# Substitutions in a nanobody against a fibronectin type III domain protein

The starting design was a 125-residue nanobody modelled against strands and adjoining loops of a fibronectin type III domain protein from [Eubacterium] siraeum CAG:80.

Target: MRIAGKTRIPNVAKFTGSAVSASAVKLDWSKNDKATGYVIEQYKGGRWTEIKAVDNDVTEITVEGLAKGTAYTFRIKSVKTVDGADKSSEYASVKVKTAE

Starting binder: QVQLQESGGGLVQAGGSLRLSCAASGRTSSIYAMGWFRQAPGKEREFVATIRLSSGTTYYTDSVKGRFTISRDNAKNTVYLQMNSLKPDDTAVYYCAARTSKEFRWLNRNKYDYWGQGTQVTVSS

Predicted starting complex, target first:
């Protein structure tokens, strides 16, 4: 039995984060030509919260409104939509700290 | 502020063709993608087709693949839906929709920011 979405779509590659300012970080990754898009989540308060969902030609976002000098954890997955159903990759994760 | 105006609906016999147009006005430079939904009596509004305006990338619901073609004319801020080989099941109000976000979940009508008033398409047997 196959788990939908996990065996047919590659994981996001080269998911990295870097500080842009004391209040913002940039997340970027390699384009996955087999994906319809990407879902990005932030770990906050003991749970993962979706913060962005973007088409496959988007390979970077900036996350704003963050506290200075603070480490944040994000994860990303690729999604492919086929016949109205979504198949997802596994998550890739990154931890990034804002500037002081 | 974006306004969408559909045109081209009407009555057609099964096997016939219609071409719908949707003209966008207002802050059209903010539009990332446009598309078509339809709503038959007693049914939920359902996705038909979408096009990303910059790349021309298109997606279709399965029931219209090979029969319907979405296209764009960016100079006129207009998208078209060419509907061929029409069937009575295609009878619906067709709505133009636009989204400003790069959201990939185009099947979900809640991801679209702007809607037209709709144009009736009726396919008689």
């Amino acid at each position: 039995m196959r788990i939908a979405g996990k065996t047919r779509i590659p994981n996001v590659a080269k998911f990295t984060g870097s500080a842009v300012s004391a209040s913002a970080v940039k997340l970027d990754w390699s384009k996955n030509d087999k994906a319809t898009g990407y879902v990005i989540e932030q770990y906050k308060g003991g749970r993962w919260t979706e913060i962005k969902a973007v088409d496959n030609d988007v390979t970077e976002i900036t996350v704003e409104g963050l506290a200075k000098g603070t480490a944040y954890t994000f994860r990303i997955k690729s999604v492919k939509t086929v016949d109205g159903a979504d198949k997802s990759s596994e998550y890739a994760s990154v931890k990034v700290k804002t500037a002081e | 502020q974006v306004q969408l105006q559909e045109s081209g609906g009407g009555l057609v016999q099964a096997g016939g063709s219609l071409r719908l147009s949707c003209a966008a006005s207002g802050r059209t430079s903010s539009i990332y993608a446009m598309g078509w939904f339809r709503q038959a009596p007693g049914k939920e509004r359902e996705f038909v087709a979408t096009i990303r305006l910059s790349s021309g990338t298109t997606y279709y619901t399965d029931s219209v693949k090979g029969r319907f073609t979405i296209s764009r004319d960016n100079a006129k801020n207009t998208v078209y839906l060419q509907m061929n080989s029409l069937k009575p099941d295609d009878t619906a109000v067709y709505y133009c929709a636009a989204r400003t976000s790069k959201e990939f979940r185009w099947l979900n009508r809640n991801k679209y920011d702007y809607w037209g008033q709709g144009t009736q398409v009726t396919v008689s047997s």

Numbering runs sequentially along each chain, without an antibody scheme. The binder's Tyr32 (CDR1) and Arg52 (CDR2) met the target's Asp55 and Asp57. In CDR3, Arg99 and Arg105 formed salt bridges, while Phe104 and Trp106 rested against the target's strands. Nothing was measured: all structures and effects on binding were computed.

## Mutant 1: p.Phe104Leu

The p.Phe104Leu form of the binder was predicted to grip the target about as tightly as the starting design. Leucine kept the packing against target Thr36, Gly37, Ala53, Val54 and Val79, lost Val39 and Asp55, and made its backbone hydrogen bond to Ala53 instead of Asp55. The ring appeared dispensable, but the starting design remained the current lead.

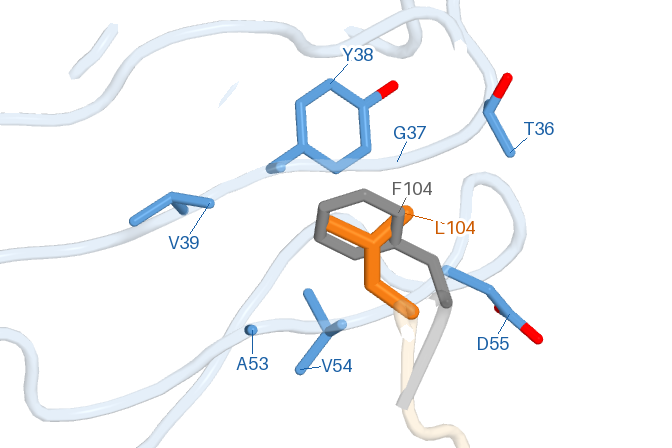
The p.Phe104Leu site, with the old side chain gray, the new one orange and target residues, including Ala53 and Asp55, blue. Each close-up shows one of several predicted models, with close polar atoms joined by dashes; only those that persist from model to model count as bonds in the text.

## Mutant 2: p.Arg99Glu

For p.Arg99Glu, the takeaway was that predicted binding deteriorated. Arginine had formed a salt bridge with target Asp55, and the mutant could not be placed reliably. The reversed charge probably repelled that aspartate.

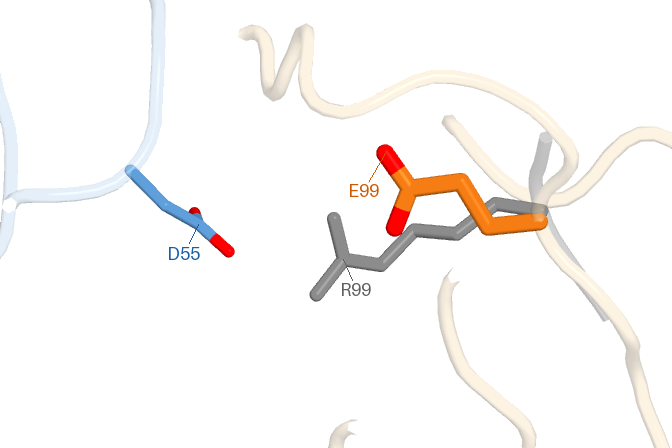
The p.Arg99Glu mutant laid onto the earlier pose, with target Asp55.

## Mutant 3: p.Arg52Pro

The modelled effect of p.Arg52Pro on binding was unfavorable. The CDR2 arginine had paired with target Asp55 and Asp57, and no dependable pose emerged without it. Proline cannot form salt bridges and may also have distorted the backbone.

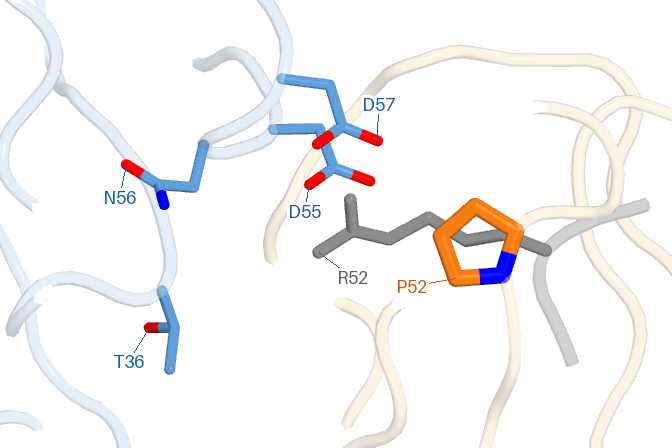
The p.Arg52Pro site with target Asp55, Asn56 and Asp57.

## Mutant 4: p.Arg52Ser

According to the prediction, p.Arg52Ser bound worse than the current lead. Its placement was also uncertain. Because serine lacks proline's backbone constraints, loss of the salt bridges was the simpler explanation for both results.

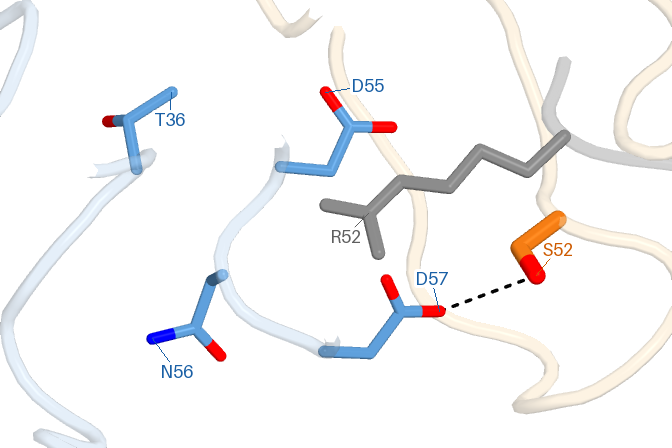
The p.Arg52Ser site with target Asp55, Asn56 and Asp57.

## Mutant 5: p.Trp106Tyr

The p.Trp106Tyr form was predicted to grip more tightly and became the current lead. Tryptophan had touched target Thr36, whereas tyrosine also reached Thr81. Nearby, binder Glu103 gained packing against target Ala53, and binder Phe104 against target Tyr38. The smaller ring may have let CDR3 settle closer.

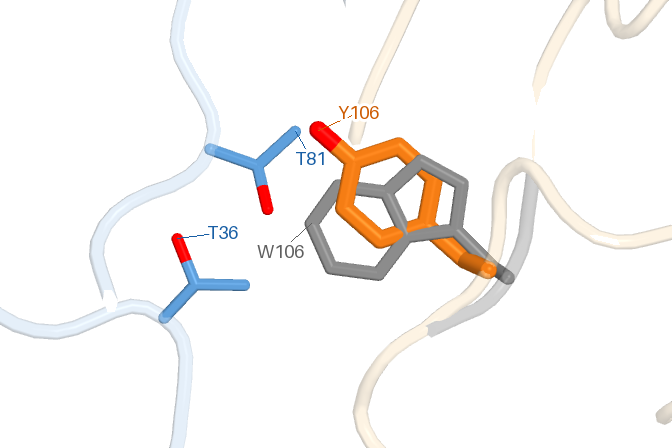
The p.Trp106Tyr site with target Thr36 and Thr81.

## Mutant 6: p.Arg105Glu

With p.Arg105Glu, computed binding deteriorated sharply. This CDR3 arginine had formed a salt bridge with target Glu50, and the mutant found no convincing pose. Glutamate would presumably have set one negative charge against another.

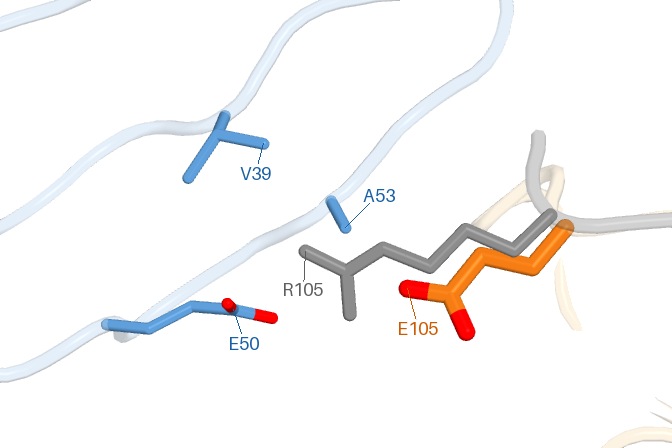
The p.Arg105Glu mutant laid onto the earlier pose, with target Val39, Glu50 and Ala53.

## Mutant 7: p.Tyr106His

The p.Tyr106His substitution was predicted to be strongly unfavorable. Tyrosine had lain against target Thr36 and Thr81, but the histidine mutant's position was unresolved. Its smaller, more polar ring may have covered the threonines poorly.

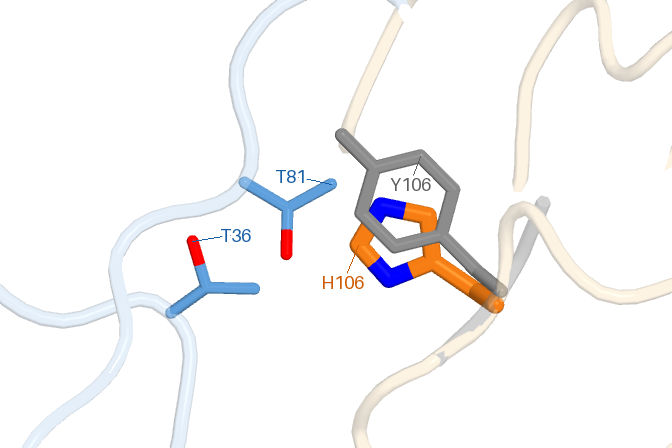
The p.Tyr106His site with target Thr36 and Thr81.

## Mutant 8: p.Arg105Val

In the prediction, p.Arg105Val bound far worse than the current lead. No reliable arrangement replaced the one containing the bridge to target Glu50. Valine is neutral, which suggested that losing arginine was costly even without added repulsion.

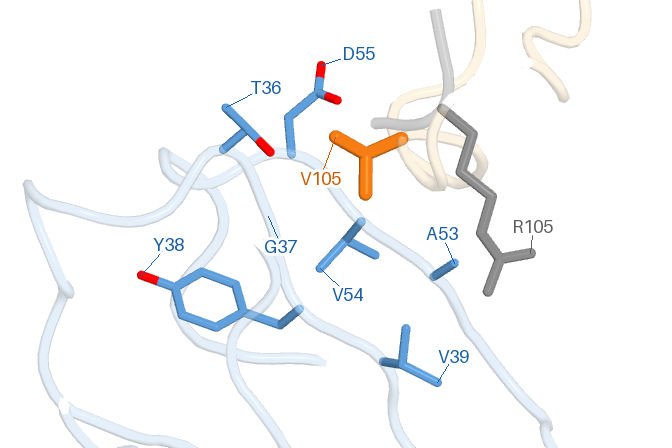
The p.Arg105Val site with target residues including Val39 and Ala53.

## Mutant 9: p.Tyr32Gly

The p.Tyr32Gly form was predicted to grip far less tightly. In the current lead, this CDR1 tyrosine packed against target Asp55 and hydrogen-bonded to it. The mutant's pose was uncertain, plausibly because glycine had no side chain for either role and loosened the loop.

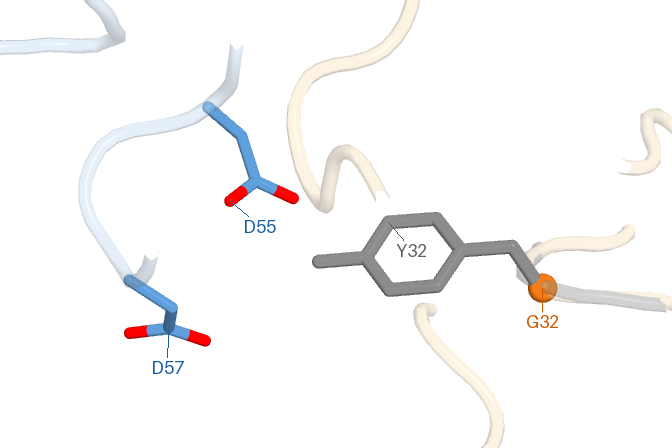
The p.Tyr32Gly mutant laid onto the earlier pose, with target Asp55 and Asp57.

## Mutant 10: p.Arg105Ser

The takeaway for p.Arg105Ser was a steep decline in predicted binding. The complex could not be modelled with confidence. Serine is polar, but was probably too short, as well as uncharged, to replace arginine opposite target Glu50.

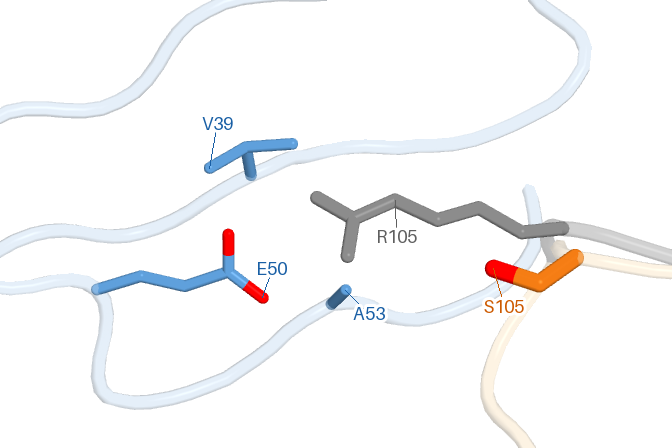
The p.Arg105Ser mutant laid onto the earlier pose, with target Val39, Glu50 and Ala53.

## Mutant 11: p.Phe104Arg

The computed effect of p.Phe104Arg was highly unfavorable. Phenylalanine had covered a largely nonpolar target patch including Val39, Ala53, Val54 and Val79, and the mutant had no trustworthy placement. Burying a charge there was probably costly, despite the nearby target Asp55.

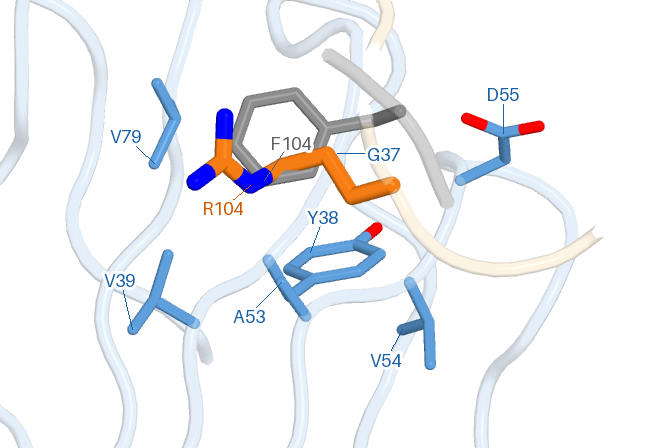
The p.Phe104Arg site with target residues including Val39, Val54 and Val79.

## Mutant 12: p.Phe104Leu

According to the prediction, p.Phe104Leu bound better than the current lead, and it was carried forward with p.Trp106Tyr. Leucine gave up target Tyr38, Val39 and Asp55, kept the rest of the patch and gained a backbone hydrogen bond with Ala53. Binder Glu103 lost its packing on that alanine.

The same substitution had been neutral alongside binder Trp106, so its value apparently depended on Tyr106. Leucine's contacts were identical in both settings and did not explain the difference.

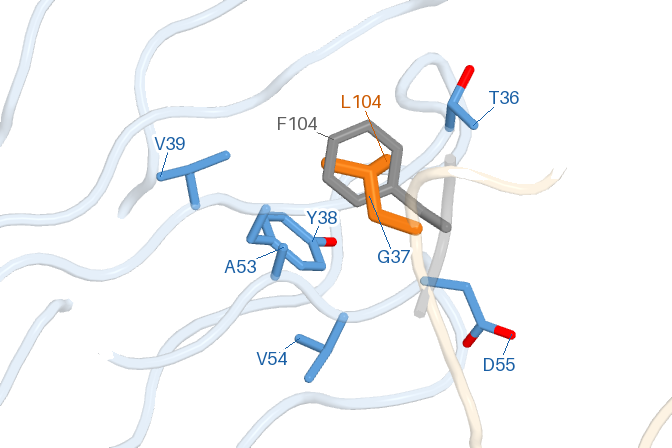
The p.Phe104Leu site with target residues including Gly37, Ala53 and Val54.

## Mutant 13: p.Arg105Thr

The p.Arg105Thr form was expected to grip much less tightly. It yielded no well-defined complex. Threonine cannot form a salt bridge with target Glu50, an interaction that seemed just as important beside the binder's new leucine.

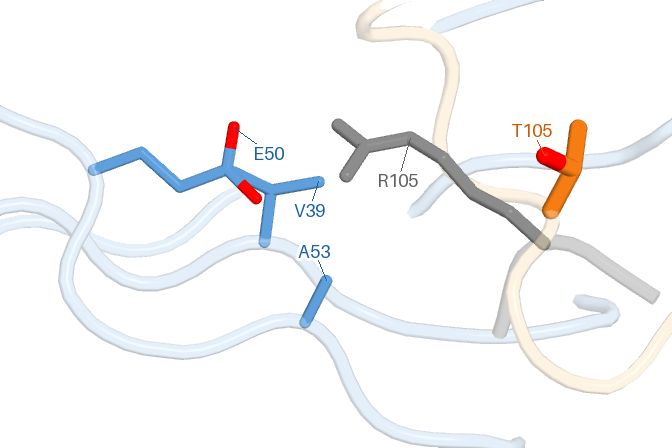
The p.Arg105Thr site with target Val39, Glu50 and Ala53.

## Mutant 14: p.Leu107Tyr

For p.Leu107Tyr, predicted binding improved greatly, and the mutant became the current lead. This CDR3 leucine had rested on target Gly84, whereas tyrosine hydrogen-bonded to target Asp86. The longer, hydroxyl-tipped side chain apparently exchanged modest packing for a more valuable polar contact.

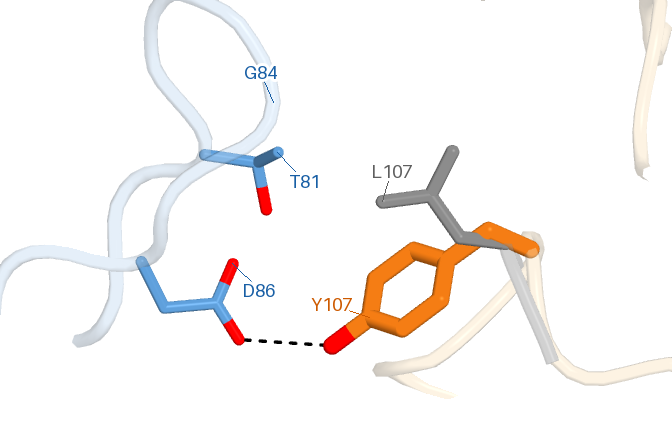
The p.Leu107Tyr site with target Thr81, Gly84 and Asp86.

## Mutant 15: p.Leu104Asn

The p.Leu104Asn substitution was modelled as strongly unfavorable. Asparagine kept the backbone bond to target Ala53 and touched Asp55, but lost Thr36 and Val79. Binder Tyr106 also lost target Thr36. Since asparagine is close to leucine in size, the patch seemed to require nonpolar character.

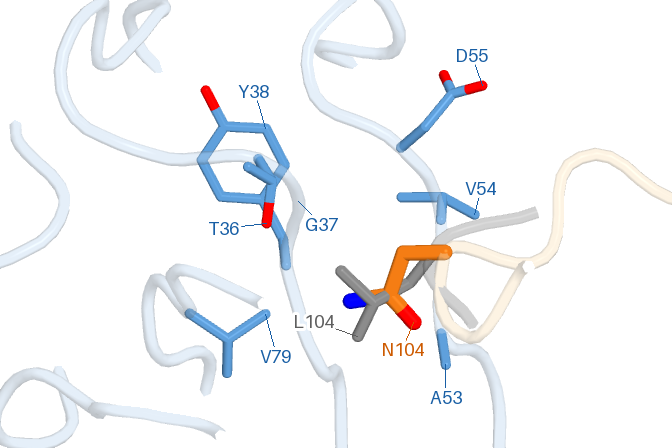
The p.Leu104Asn site with target residues including Thr36, Ala53 and Val79.

## Mutant 16: p.Arg105Leu

By prediction, p.Arg105Leu bound far worse than the current lead. Its pose was indeterminate. Leucine could mimic part of arginine's hydrocarbon stem but not its charged tip, again pointing to the bridge with target Glu50.

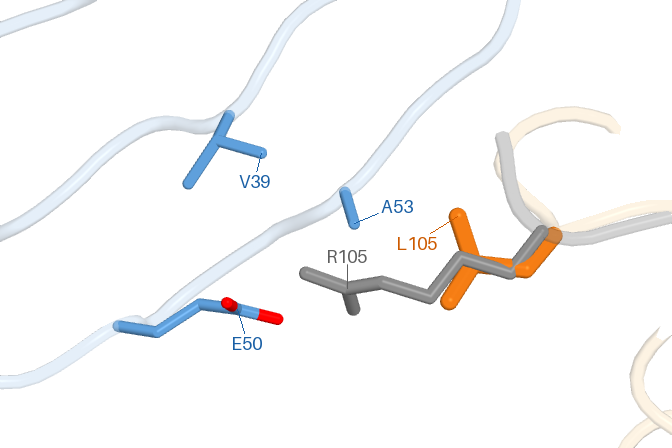
The p.Arg105Leu mutant laid onto the earlier pose, with target Val39, Glu50 and Ala53.

## Mutant 17: p.Tyr32Trp

The p.Tyr32Trp form was predicted to grip less tightly. Tyrosine in the current lead hydrogen-bonded to target Asp55 and Asp57, while tryptophan packed against both but bonded only to Asp55. A new bond from binder Ser55 to target Asp57 apparently did not compensate.

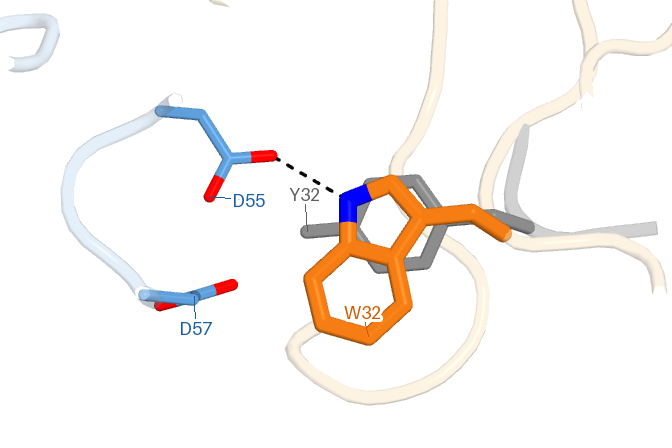
The p.Tyr32Trp site with target Asp55 and Asp57.

## Mutant 18: p.Tyr32Ile

With p.Tyr32Ile, modelled binding deteriorated severely. Isoleucine made no persistent target contact, probably because it lacked tyrosine's reach and hydroxyl. Binder Arg52 gained packing against target Asp57 but lost its hydrogen bond to target Asn56.

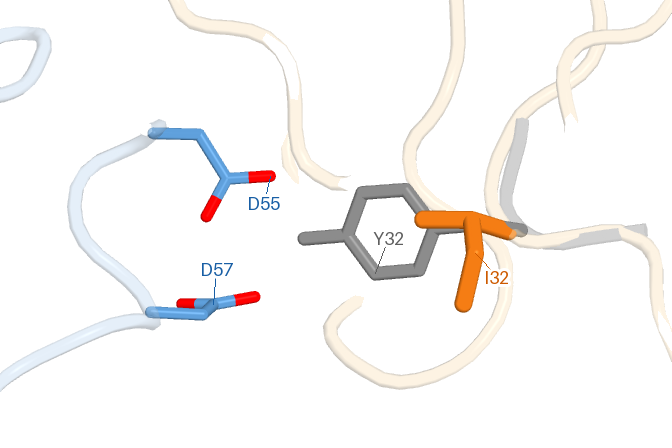
The p.Tyr32Ile site with target Asp55 and Asp57.

## Mutant 19: p.Tyr32Asp

The predicted effect of p.Tyr32Asp was very unfavorable. Tyrosine's hydrogen bonds gave way to a presumably repulsive charge beside target Asp55. Binder Arg52 lost its bond to target Asn56, and binder Tyr106 its packing on target Thr36. These changes seemed to outweigh a new salt bridge from binder Lys102 to target Asp57.

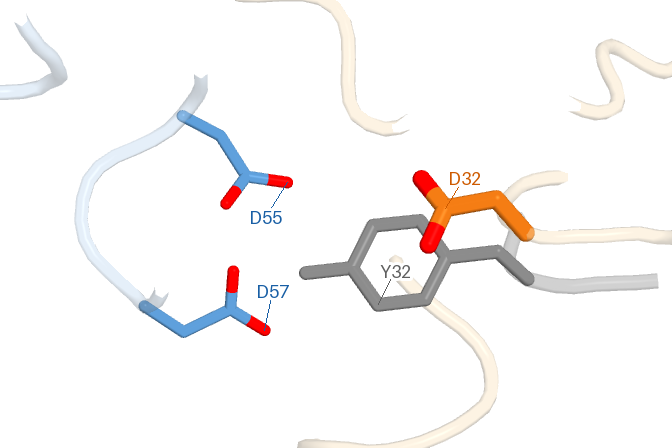
The p.Tyr32Asp site with target Asp55 and Asp57.

## The final design and the target's preferences

The best design carried p.Phe104Leu/p.Trp106Tyr/p.Leu107Tyr, all in CDR3. It was predicted to bind far better than the starting design, with a confidently modelled interface.

Final binder: QVQLQESGGGLVQAGGSLRLSCAASGRTSSIYAMGWFRQAPGKEREFVATIRLSSGTTYYTDSVKGRFTISRDNAKNTVYLQMNSLKPDDTAVYYCAARTSKELRYYNRNKYDYWGQGTQVTVSS

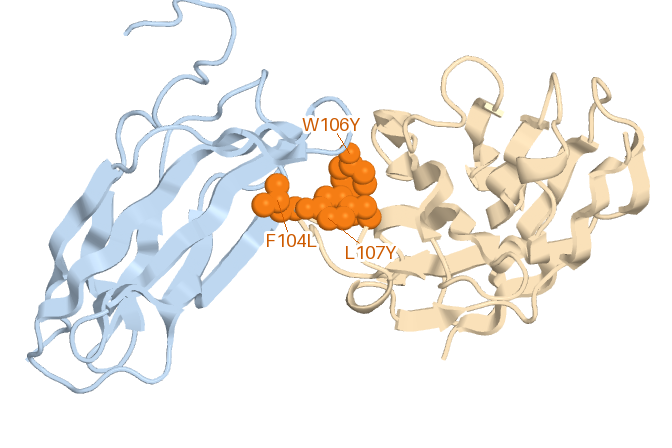
The final complex, with the target pale blue, the binder pale orange and the substituted side chains as orange spheres.

The predictions favored positive charges and hydrogen-bond donors opposite the target's acids. Binder Arg52 paired with target Asp55 and Asp57, and binder Arg105 with target Glu50; every replacement tried for either fared worse. Binder Tyr32 bonded to the same two aspartates, with tryptophan the least damaging alternative, and binder Tyr107 reached target Asp86.

On the target's strands, the predictions favored a nonpolar residue at binder position 104, preferably leucine once Tyr106 was present to cover target Thr36 and Thr81. They argued against acidic residues at binder positions 32, 99 and 105, glycine or isoleucine at 32, polar or charged residues at 104, and histidine at 106.